Designing a minibinder against a RatA family toxin

The target is a RatA family toxin of a type II toxin-antitoxin system from Nevskiaceae. The site spans strands, loops and a helical stretch, where hydrophobic side chains lie among exposed backbone groups and charged residues.

Target sequence: MARVERSALLAFEPAQLLALVEDVERYPEFLPGCTSAAIEQRQGALVHARLGFRISGLSDSFATENLSRVEDDGAHALQMRLLRGPFRQLSGEWRFLPLGEGASKASLRVELDFGPRALESLFGGQMERAVAGVIAAFKARAEAIYGRR

The binder starts as this helical protein of 94 residues: SELQKAIDKAPAEFNKVLKSIGNAEEALILIMMLLSRIGMIAAEEGEDEEEVEEELRKLAIKFLEKMIEEFKKRGKNEEAEKLEKKLKKLKEAQ

This is the structural model for those sequences.
Amino acid sequence: MARVERSALLAFEPAQLLALVEDVERYPEFLPGCTSAAIEQRQGALVHARLGFRISGLSDSFATENLSRVEDDGAHALQMRLLRGPFRQLSGEWRFLPLGEGASKASLRVELDFGPRALESLFGGQMERAVAGVIAAFKARAEAIYGRR
Amino acid sequence: SELQKAIDKAPAEFNKVLKSIGNAEEALILIMMLLSRIGMIAAEEGEDEEEVEEELRKLAIKFLEKMIEEFKKRGKNEEAEKLEKKLKKLKEAQ
């Protein structure tokens, strides 16, 4: 089991950032490696999403169950857990904590288990770089959609 | 079986993308993805986990060795060294 958490300070409201993360069908427009995205089911705040990816000519996909929430302190969050894919376990959570003045602390936590024990020794800094890259991609998207502040 | 078909096809799948892999990080991700697919097929078929783990380990070693050789041919010695480090850990994990 690999666990990574990264954070960034972003000049956007928590609701703005949650809206971008919830807009899964737009991920192929800006998320590196993402080639397709679809909503499979929606039932209130609970969404089943499927994402297709390509890395170096190899394509694969996975599906997650996403749950959005807004907490009493103004924190906005989206939890994700694996429904199916080329992993034994995948879970994650976006959190957007209000900092005032239109700013947020954006955090992404990801936990991943590829399954086979033989693969654990191959795992290293790749996930940390991937998580940081995802945060950077969403930051750039927010700037494109909402404007720089 | 579907498991044996997947094991047999994995070297060809890796070879198709070998030259397009630009760095050690991409190589490791791709190797992990290919082998995770096989692991999931084996789990769905209820195969003996220990035998499947050994086959996956052998494939991982084979793919790492091929990628290391490819990076050395390209003069990407730093990338090759990153993979050699992983290969050593993989061989020691037993």
């Amino acid at each position: 089991m690999a666990r990574v958490e990264r954070s960034a300070l972003l000049a956007f409201e928590p609701a703005q950032l949650l809206a971008l993360v919830e807009d899964v069908e737009r991920y192929p427009e800006f998320l590196p490696g993402c080639t397709s995205a679809a909503i499979e089911q929606r039932q209130g705040a609970l969404v089943h999403a499927r994402l297709g990816f390509r890395i170096s000519g190899l394509s694969d996909s996975f599906a997650t169950e996403n749950l959005s929430r807004v907490e009493d302190d103004g924190a906005h969050a989206l939890q994700m857990r694996l429904l199916r894919g080329p992993f034994r376990q995948l879970s994650g959570e976006w959190r957007f904590l209000p900092l005032g003045e239109g700013a947020s602390k954006a955090s992404l936590r990801v936990e991943l288990d590829f399954g086979p024990r033989a693969l654990e020794s191959l795992f290293g800094g790749q996930m940390e770089r991937a998580v940081a890259g995802v945060i950077a991609a969403f930051k750039a998207r927010a700037e494109a959609i909402y404007g720089r502040r | 079986s579907e498991l044996q078909k997947a094991i047999d096809k994995a070297p060809a799948e890796f070879n198709k993308v070998l030259k397009s892999i630009g760095n050690a990080e991409e190589a490791l991700i791709l190797i992990m993805m290919l082998l995770s697919r096989i692991g999931m097929i084996a789990a769905e078929e209820g195969e003996d986990e220990e035998e499947v783990e050994e086959e996956l380990r052998k494939l991982a070693i084979k793919f790492l060795e091929k990628m290391i050789e490819e990076f050395k041919k390209r003069g990407k010695n730093e990338e090759a060294e990153k993979l050699e480090k992983k290969l050593k850990k993989l061989k020691e994990a037993q």

All structures and binding outcomes described here are computed, not measured. Each mutant is made from the best design so far, called the working design, and compared with it.

Mutant 1. What does E25D+I29F do in the binder's second helix? Prediction: The modelled interface improves greatly, and this becomes the working design. Ile29 touches target Ile55 and Gln126, whereas Phe29 lies against Gln126, Met127 and Ala130. The shorter Asp25 keeps the salt bridge to target Arg129, while binder Ser20 loses a hydrogen bond to the target's Ser56 backbone. The aromatic ring plausibly covers the target helix better, though neither change is tested alone.

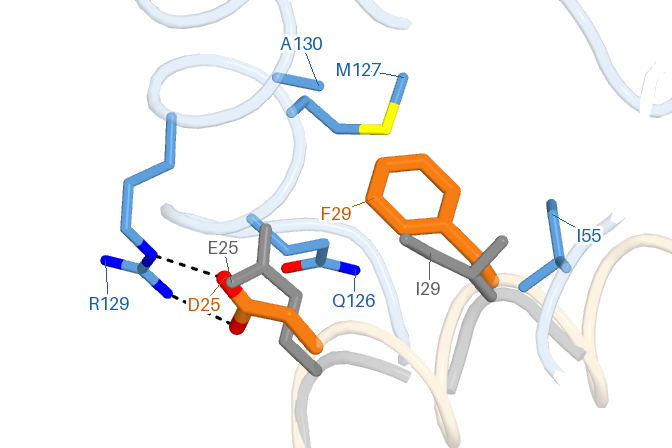
E25D+I29F near target Ile55, Gln126, Met127, Arg129 and Ala130, with old side chains gray, new ones orange and target residues blue. These views use one predicted model apiece and draw its polar contacts as dashes; the description keeps to bonds found in a majority of the models.

Mutant 2. How does E26W+M32T+S36M+R37V fare in the same helix? Prediction: It is a far poorer predicted binder, with no reliable placement on the target. In the working design, Glu26 hydrogen-bonds to target Ser56, Met32 meets target Phe114, Leu122 and Phe123, Ser36 bonds to the target backbone, and Arg37 pairs with target Asp60. Replacing so many polar anchors may explain the result, but the blame cannot be divided.

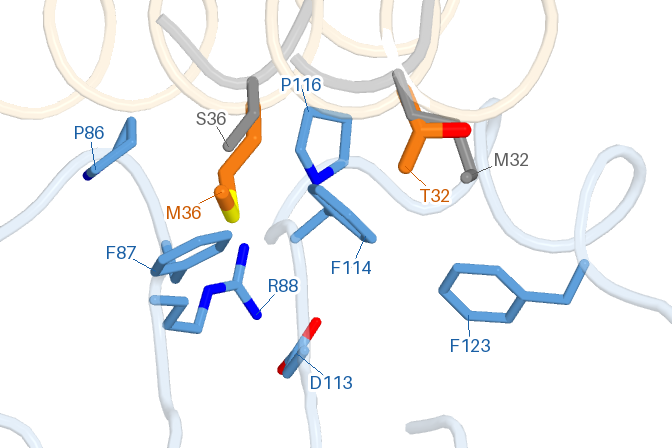
M32T+S36M laid onto the working design's pose, near target Pro86, Phe87, Phe114 and Phe123.

Mutant 3. What follows from V17L+E26D? Prediction: Predicted binding is essentially unchanged, and the working design stays. In the first helix, the larger Leu17 shifts from target Ser56 and Gly57 to Gly57 and Leu58. Asp26 retains the hydrogen bond to target Ser56 and also touches Ile55. This target loop seems to tolerate conservative replacements.

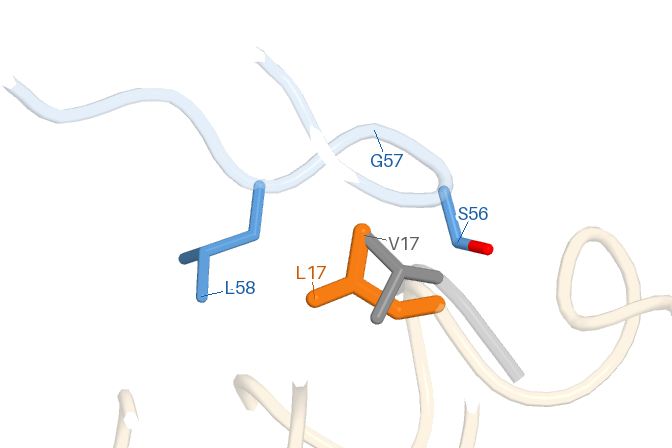
V17L beside target Ser56, Gly57 and Leu58.

Mutant 4. What happens when G39Y adds a ring to the second helix? Prediction: The change is predicted to be harmless, but is not kept. Gly39 only grazes target Pro116, while Tyr39 rests on Gly115 and Pro116 and hydrogen-bonds to target Arg88. The contacts do not explain why this brings no gain.

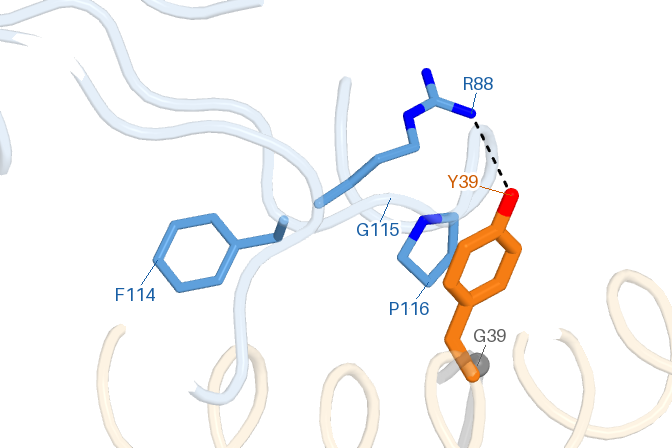
G39Y beside target Arg88, Gly115 and Pro116.

Mutant 5. How does replacing adjacent methionines with M32T+M33F turn out? Prediction: Predicted affinity decreases, and the mutant is dropped. Thr32 still meets target Phe114 and Phe123 but no longer reaches Leu122. Phe33 adds target Ile55 to the old contacts with Phe53, Pro86, Phe87 and Phe114. Threonine may be too short and polar for this hydrophobic surface, or the ring too bulky.

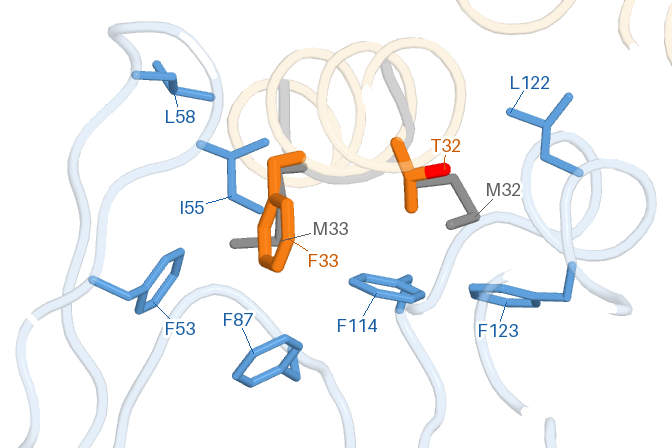
M32T+M33F among target Phe53, Ile55, Phe87, Phe114, Leu122 and Phe123.

Mutant 6. What about M32L alone? Prediction: Modelled binding holds about level, so Met32 stays. Leu32 keeps methionine's contacts with target Phe114, Leu122 and Phe123 and adds Leu119. Elsewhere, binder Met40 gains target Phe87, and binder Lys86 loses its bond to the target's Leu122 backbone. A hydrophobic side chain of similar size appears to serve equally well.

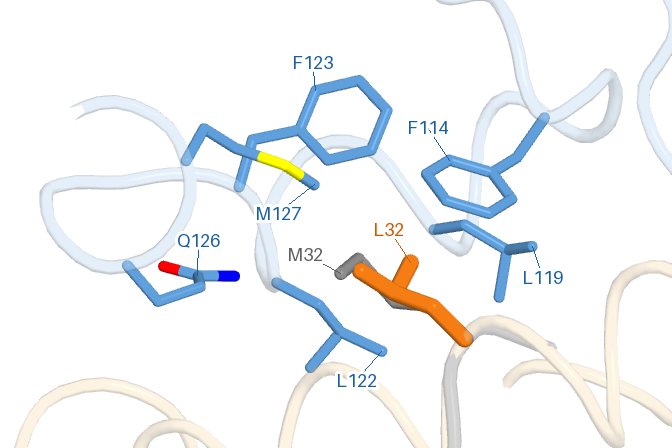
M32L among target Phe114, Leu119, Leu122 and Phe123.

Mutant 7. What is the effect of I21N+L28A+M32R+E53D? Prediction: The modelled interface deteriorates, and nothing is kept. Asn21, in a binder loop, lets go of target Ser56, and Ala28 gives up most of leucine's contact with target Leu122 and Gln126. Asp53 loses target Pro116 and Arg117, holding only Ala118. Arg32 finds backbone hydrogen bonds but brings a charge among the target's hydrophobic residues. Any of these could contribute.

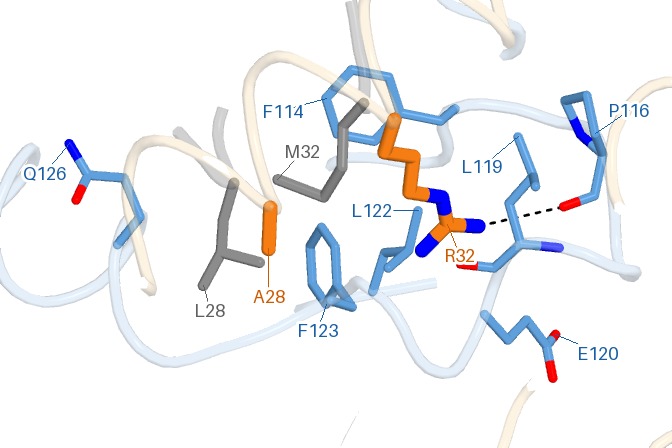
L28A+M32R near target Phe114, Pro116, Leu119, Leu122 and Gln126.

Mutant 8. How does the design respond to M33I? Prediction: Predicted affinity increases, and this is the new working design. Like methionine, Ile33 contacts target Pro86, Phe87 and Phe114, but it trades Phe53 for Leu58. The gain belongs to this single change, perhaps because a compact, branched side chain fits the hydrophobic patch with less flexibility to lose.

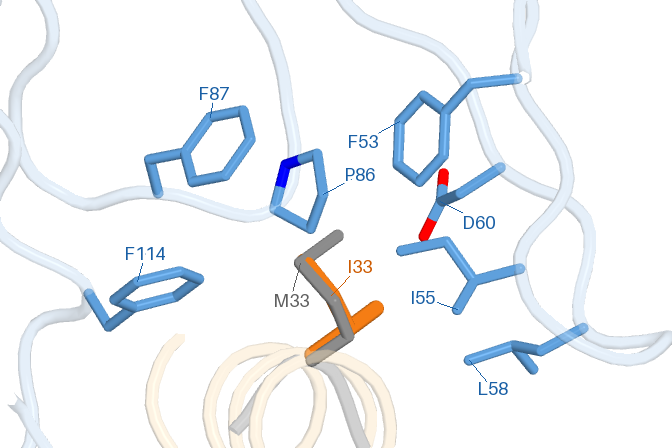
M33I among target Phe53, Leu58, Pro86, Phe87 and Phe114.

Mutant 9. Where does D25H+M40D+E50A+K86W lead? Prediction: Predicted binding is sharply reduced, and no dependable complex emerges. The changes remove the acids that pair with target Arg129 and Arg117, along with the lysine that bonds to the target backbone at Leu122 and Phe123. Asp40 would also put a charge near target Phe87. These costs may add up, and the working design stands.

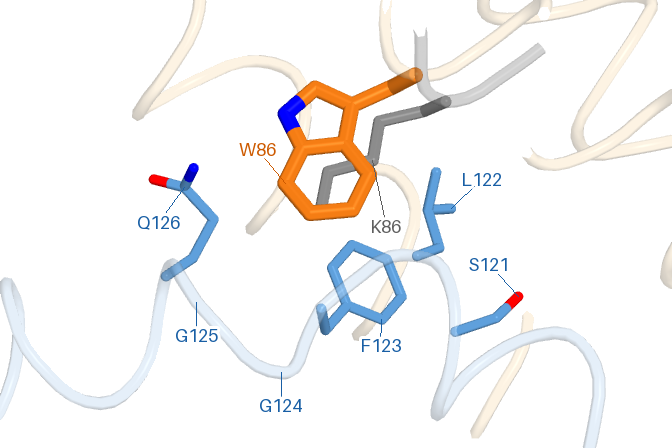
K86W near target Ser121, Leu122, Phe123 and Gly124.

Mutant 10. What comes of L30I+G39Y+M40L+A93Q? Prediction: This is a better predicted binder, and all the changes are carried forward. Ile30 adds target Ile55 while keeping Leu58, and Leu40 settles on target Pro86 and Phe87, a loop that methionine only brushes. Tyr39 again bonds to target Arg88, while Gln93, like alanine, hardly meets the target. Since G39Y alone is neutral in an earlier design, the new hydrophobic packing is a plausible but unproven source of the gain.

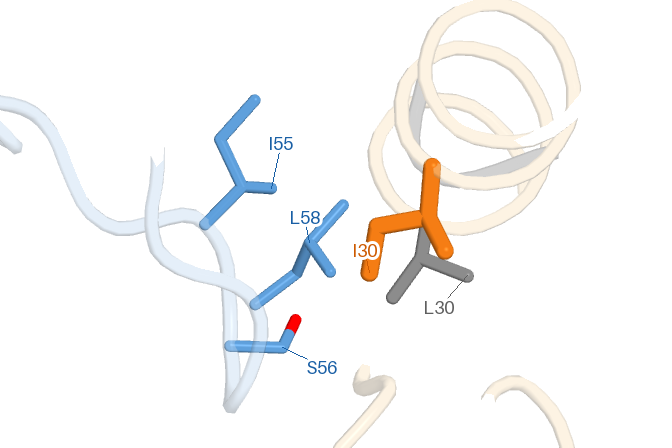
L30I beside target Ile55, Ser56 and Leu58.

Mutant 11. How does D25A+E26Y+L40W+L56W compare? Prediction: The set is predicted to be very harmful, leaving the binder's position uncertain, and is discarded. Ala25 cannot form the salt bridge to target Arg129. Large rings replace Glu26, Leu40 and Leu56, which already fit against the target loops at Ser56, Pro86 and Pro116 respectively. Crowding and the lost charge pair are both possible causes.

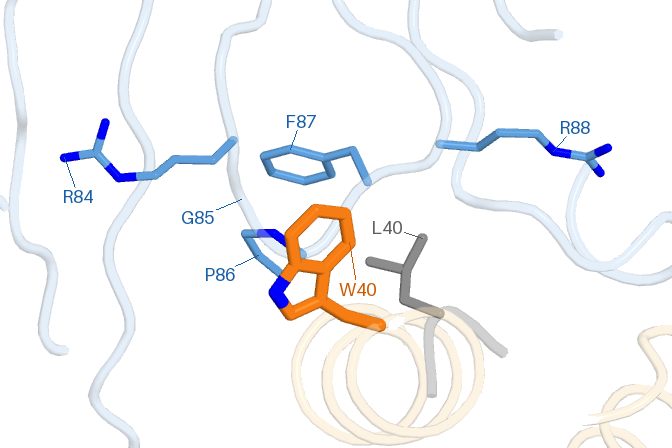
L40W near target Gly85, Pro86, Phe87 and Arg88.

Mutant 12. What does S36V+Q93Y do? Prediction: Predicted binding is reduced, so neither change stays. Val36 touches target Pro86 and Phe114 but lacks the hydroxyl with which serine bonds to their backbone. Near the binder's end, Tyr93 gains a hydrogen bond to target Arg117 and leans on Ala118, which binder Arg57 and Leu90 cease to touch. The losses may outweigh what tyrosine adds.

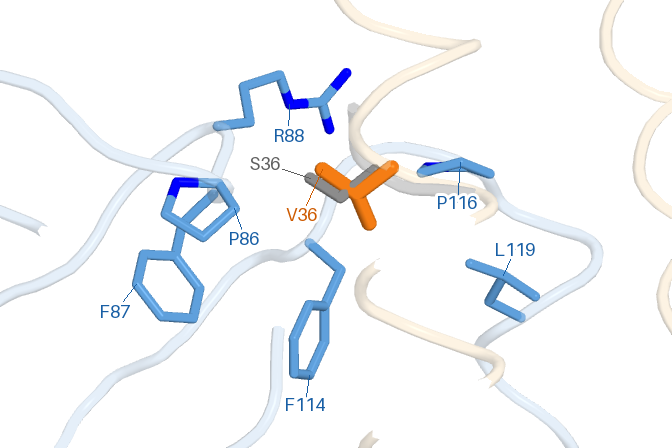
S36V near target Pro86, Phe87, Phe114 and Pro116.

Mutant 13. What is the result of G22L+Q93H? Prediction: Predicted affinity stays about the same, and the working design is retained. Leu22, in a binder loop, skims target Ser56 just as glycine does. His93 loses glutamine's faint contact with target Arg117, Ala118 and Ser121. Both changes seem too peripheral to matter much.

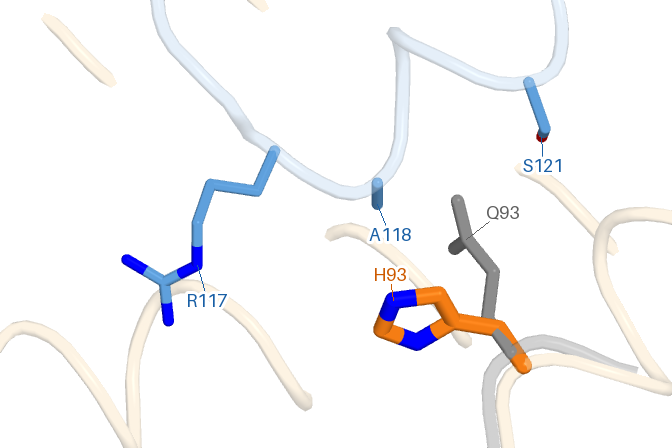
Q93H near target Arg117, Ala118 and Ser121.

Mutant 14. What happens when E50R reverses a charge in the third helix? Prediction: The reversal is predicted to be harmless, though it is not adopted. Glu50 forms a salt bridge with target Arg117, whereas Arg50 has no lasting target contact. That bridge apparently contributes little, as is common when water competes for the charges.

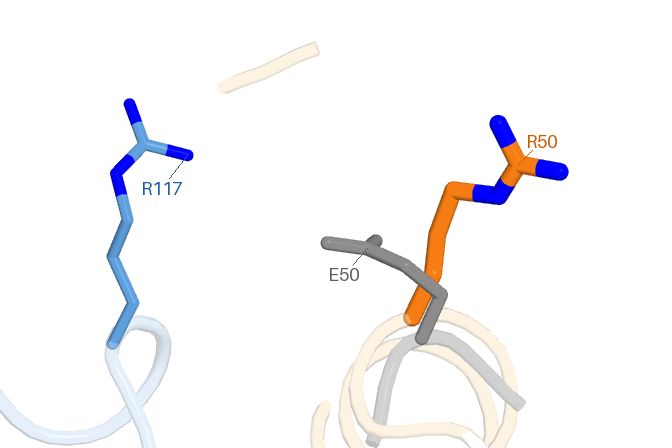
E50R beside target Arg117.

Mutant 15. How does V17L+I21Q+I33F+K86V perform? Prediction: The modelled interface deteriorates severely, and the mutant is set aside. Leu17 keeps valine's contacts, and Gln21 gains a bond to the target's Ser56 backbone. Phe33 reaches target Ile55, Phe87 and Phe114 in addition to isoleucine's partners, while Val86 loses lysine's bonds to the target backbone at Leu122 and Phe123. Those missing bonds may matter, as may an oversized ring at binder position 33, which mutant 5 shares.

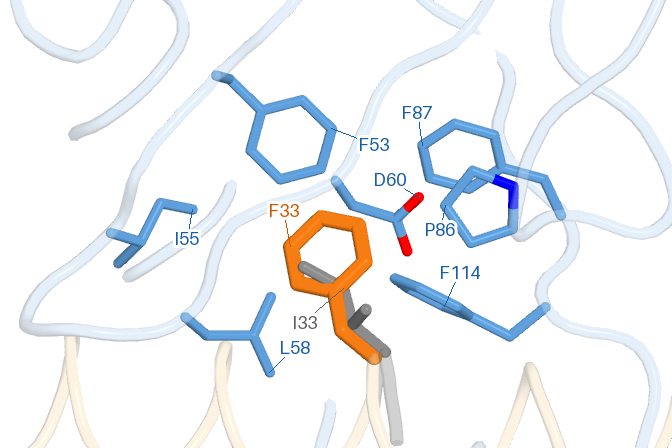
I33F among target Phe53, Ile55, Leu58, Pro86, Phe87 and Phe114.

Mutant 16. What does Q93E do at the end of the fourth helix? Prediction: Predicted binding is unchanged, and Gln93 remains. Glutamine lightly brushes target Arg117, Ala118 and Ser121, and glutamate only Ser121. The new charge forms no salt bridge, which may be why it has so little effect.

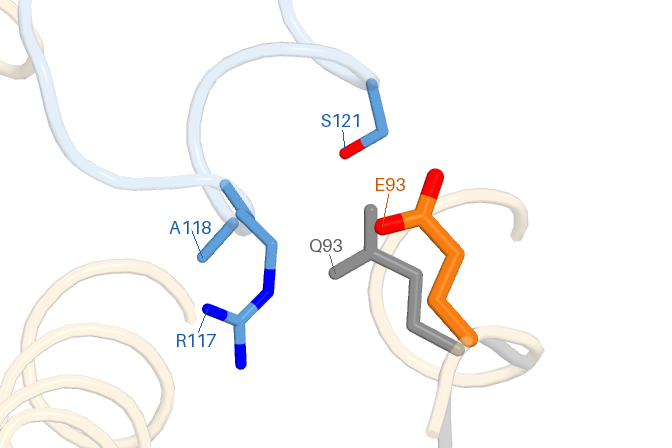
Q93E near target Arg117, Ala118 and Ser121.

Mutant 17. What follows from D25N+M32R+S36T+E53D? Prediction: Predicted affinity decreases steeply, and the changes are rejected. Neutral Asn25 loses the salt bridge to target Arg129, and Arg32 gives up packing against target Leu119 and Leu122, though it bonds to the latter's backbone. Thr36 keeps the bond to the target backbone at Phe114 but not Pro86, and Asp53 keeps the one at Arg117 but not Ala118. Weakened anchors and a charge in the hydrophobic patch probably act together.

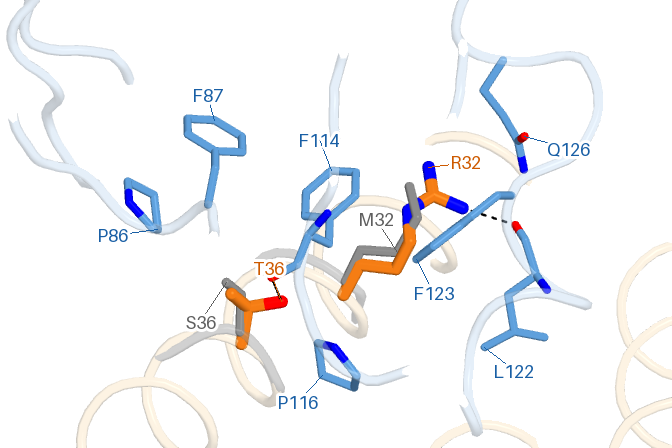
M32R+S36T near target Pro86, Phe87, Phe114, Leu122 and Phe123.

The best design overall is mutant 10, a far better predicted binder than the start, with a confidently modelled interface. It carries E25D+I29F+L30I+M33I+G39Y+M40L+A93Q.

Final sequence: SELQKAIDKAPAEFNKVLKSIGNADEALFIIMILLSRIYLIAAEEGEDEEEVEEELRKLAIKFLEKMIEEFKKRGKNEEAEKLEKKLKKLKEQQ

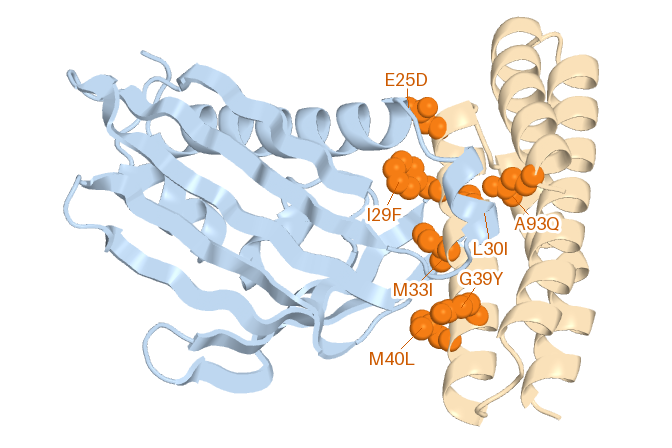
The whole final complex, with the target pale blue, the binder pale orange and side chains that differ from the start as orange spheres.

What does this target want from a binder? The predictions favor a hydrophobic face on the second helix. Binder Phe29 covers the target helix around Met127, Ile30 meets target Ile55 and Leu58, and Leu40 meets target Pro86 and Phe87. Binder position 32 suits methionine or leucine against target Phe114 and Phe123. Position 33 suits isoleucine, the only gain traced to a single change.

They also favor keeping the polar anchors around that face: an acid at binder position 25 for target Arg129, Arg37 for target Asp60, and Ser36, Glu53 and Lys86 for the target backbone. Binder positions 17, 22, 39, 50 and 93 appear more forgiving.

The predictions disfavor arginine or threonine at binder position 32, phenylalanine at 33, larger replacements for Ser36, loss of the acid at 25, and large rings at 26, 40 and 56. These warnings all come from combined changes, so each is an inference. Added contacts alone do not reliably raise predicted affinity here, and fit seems to count for more than bulk.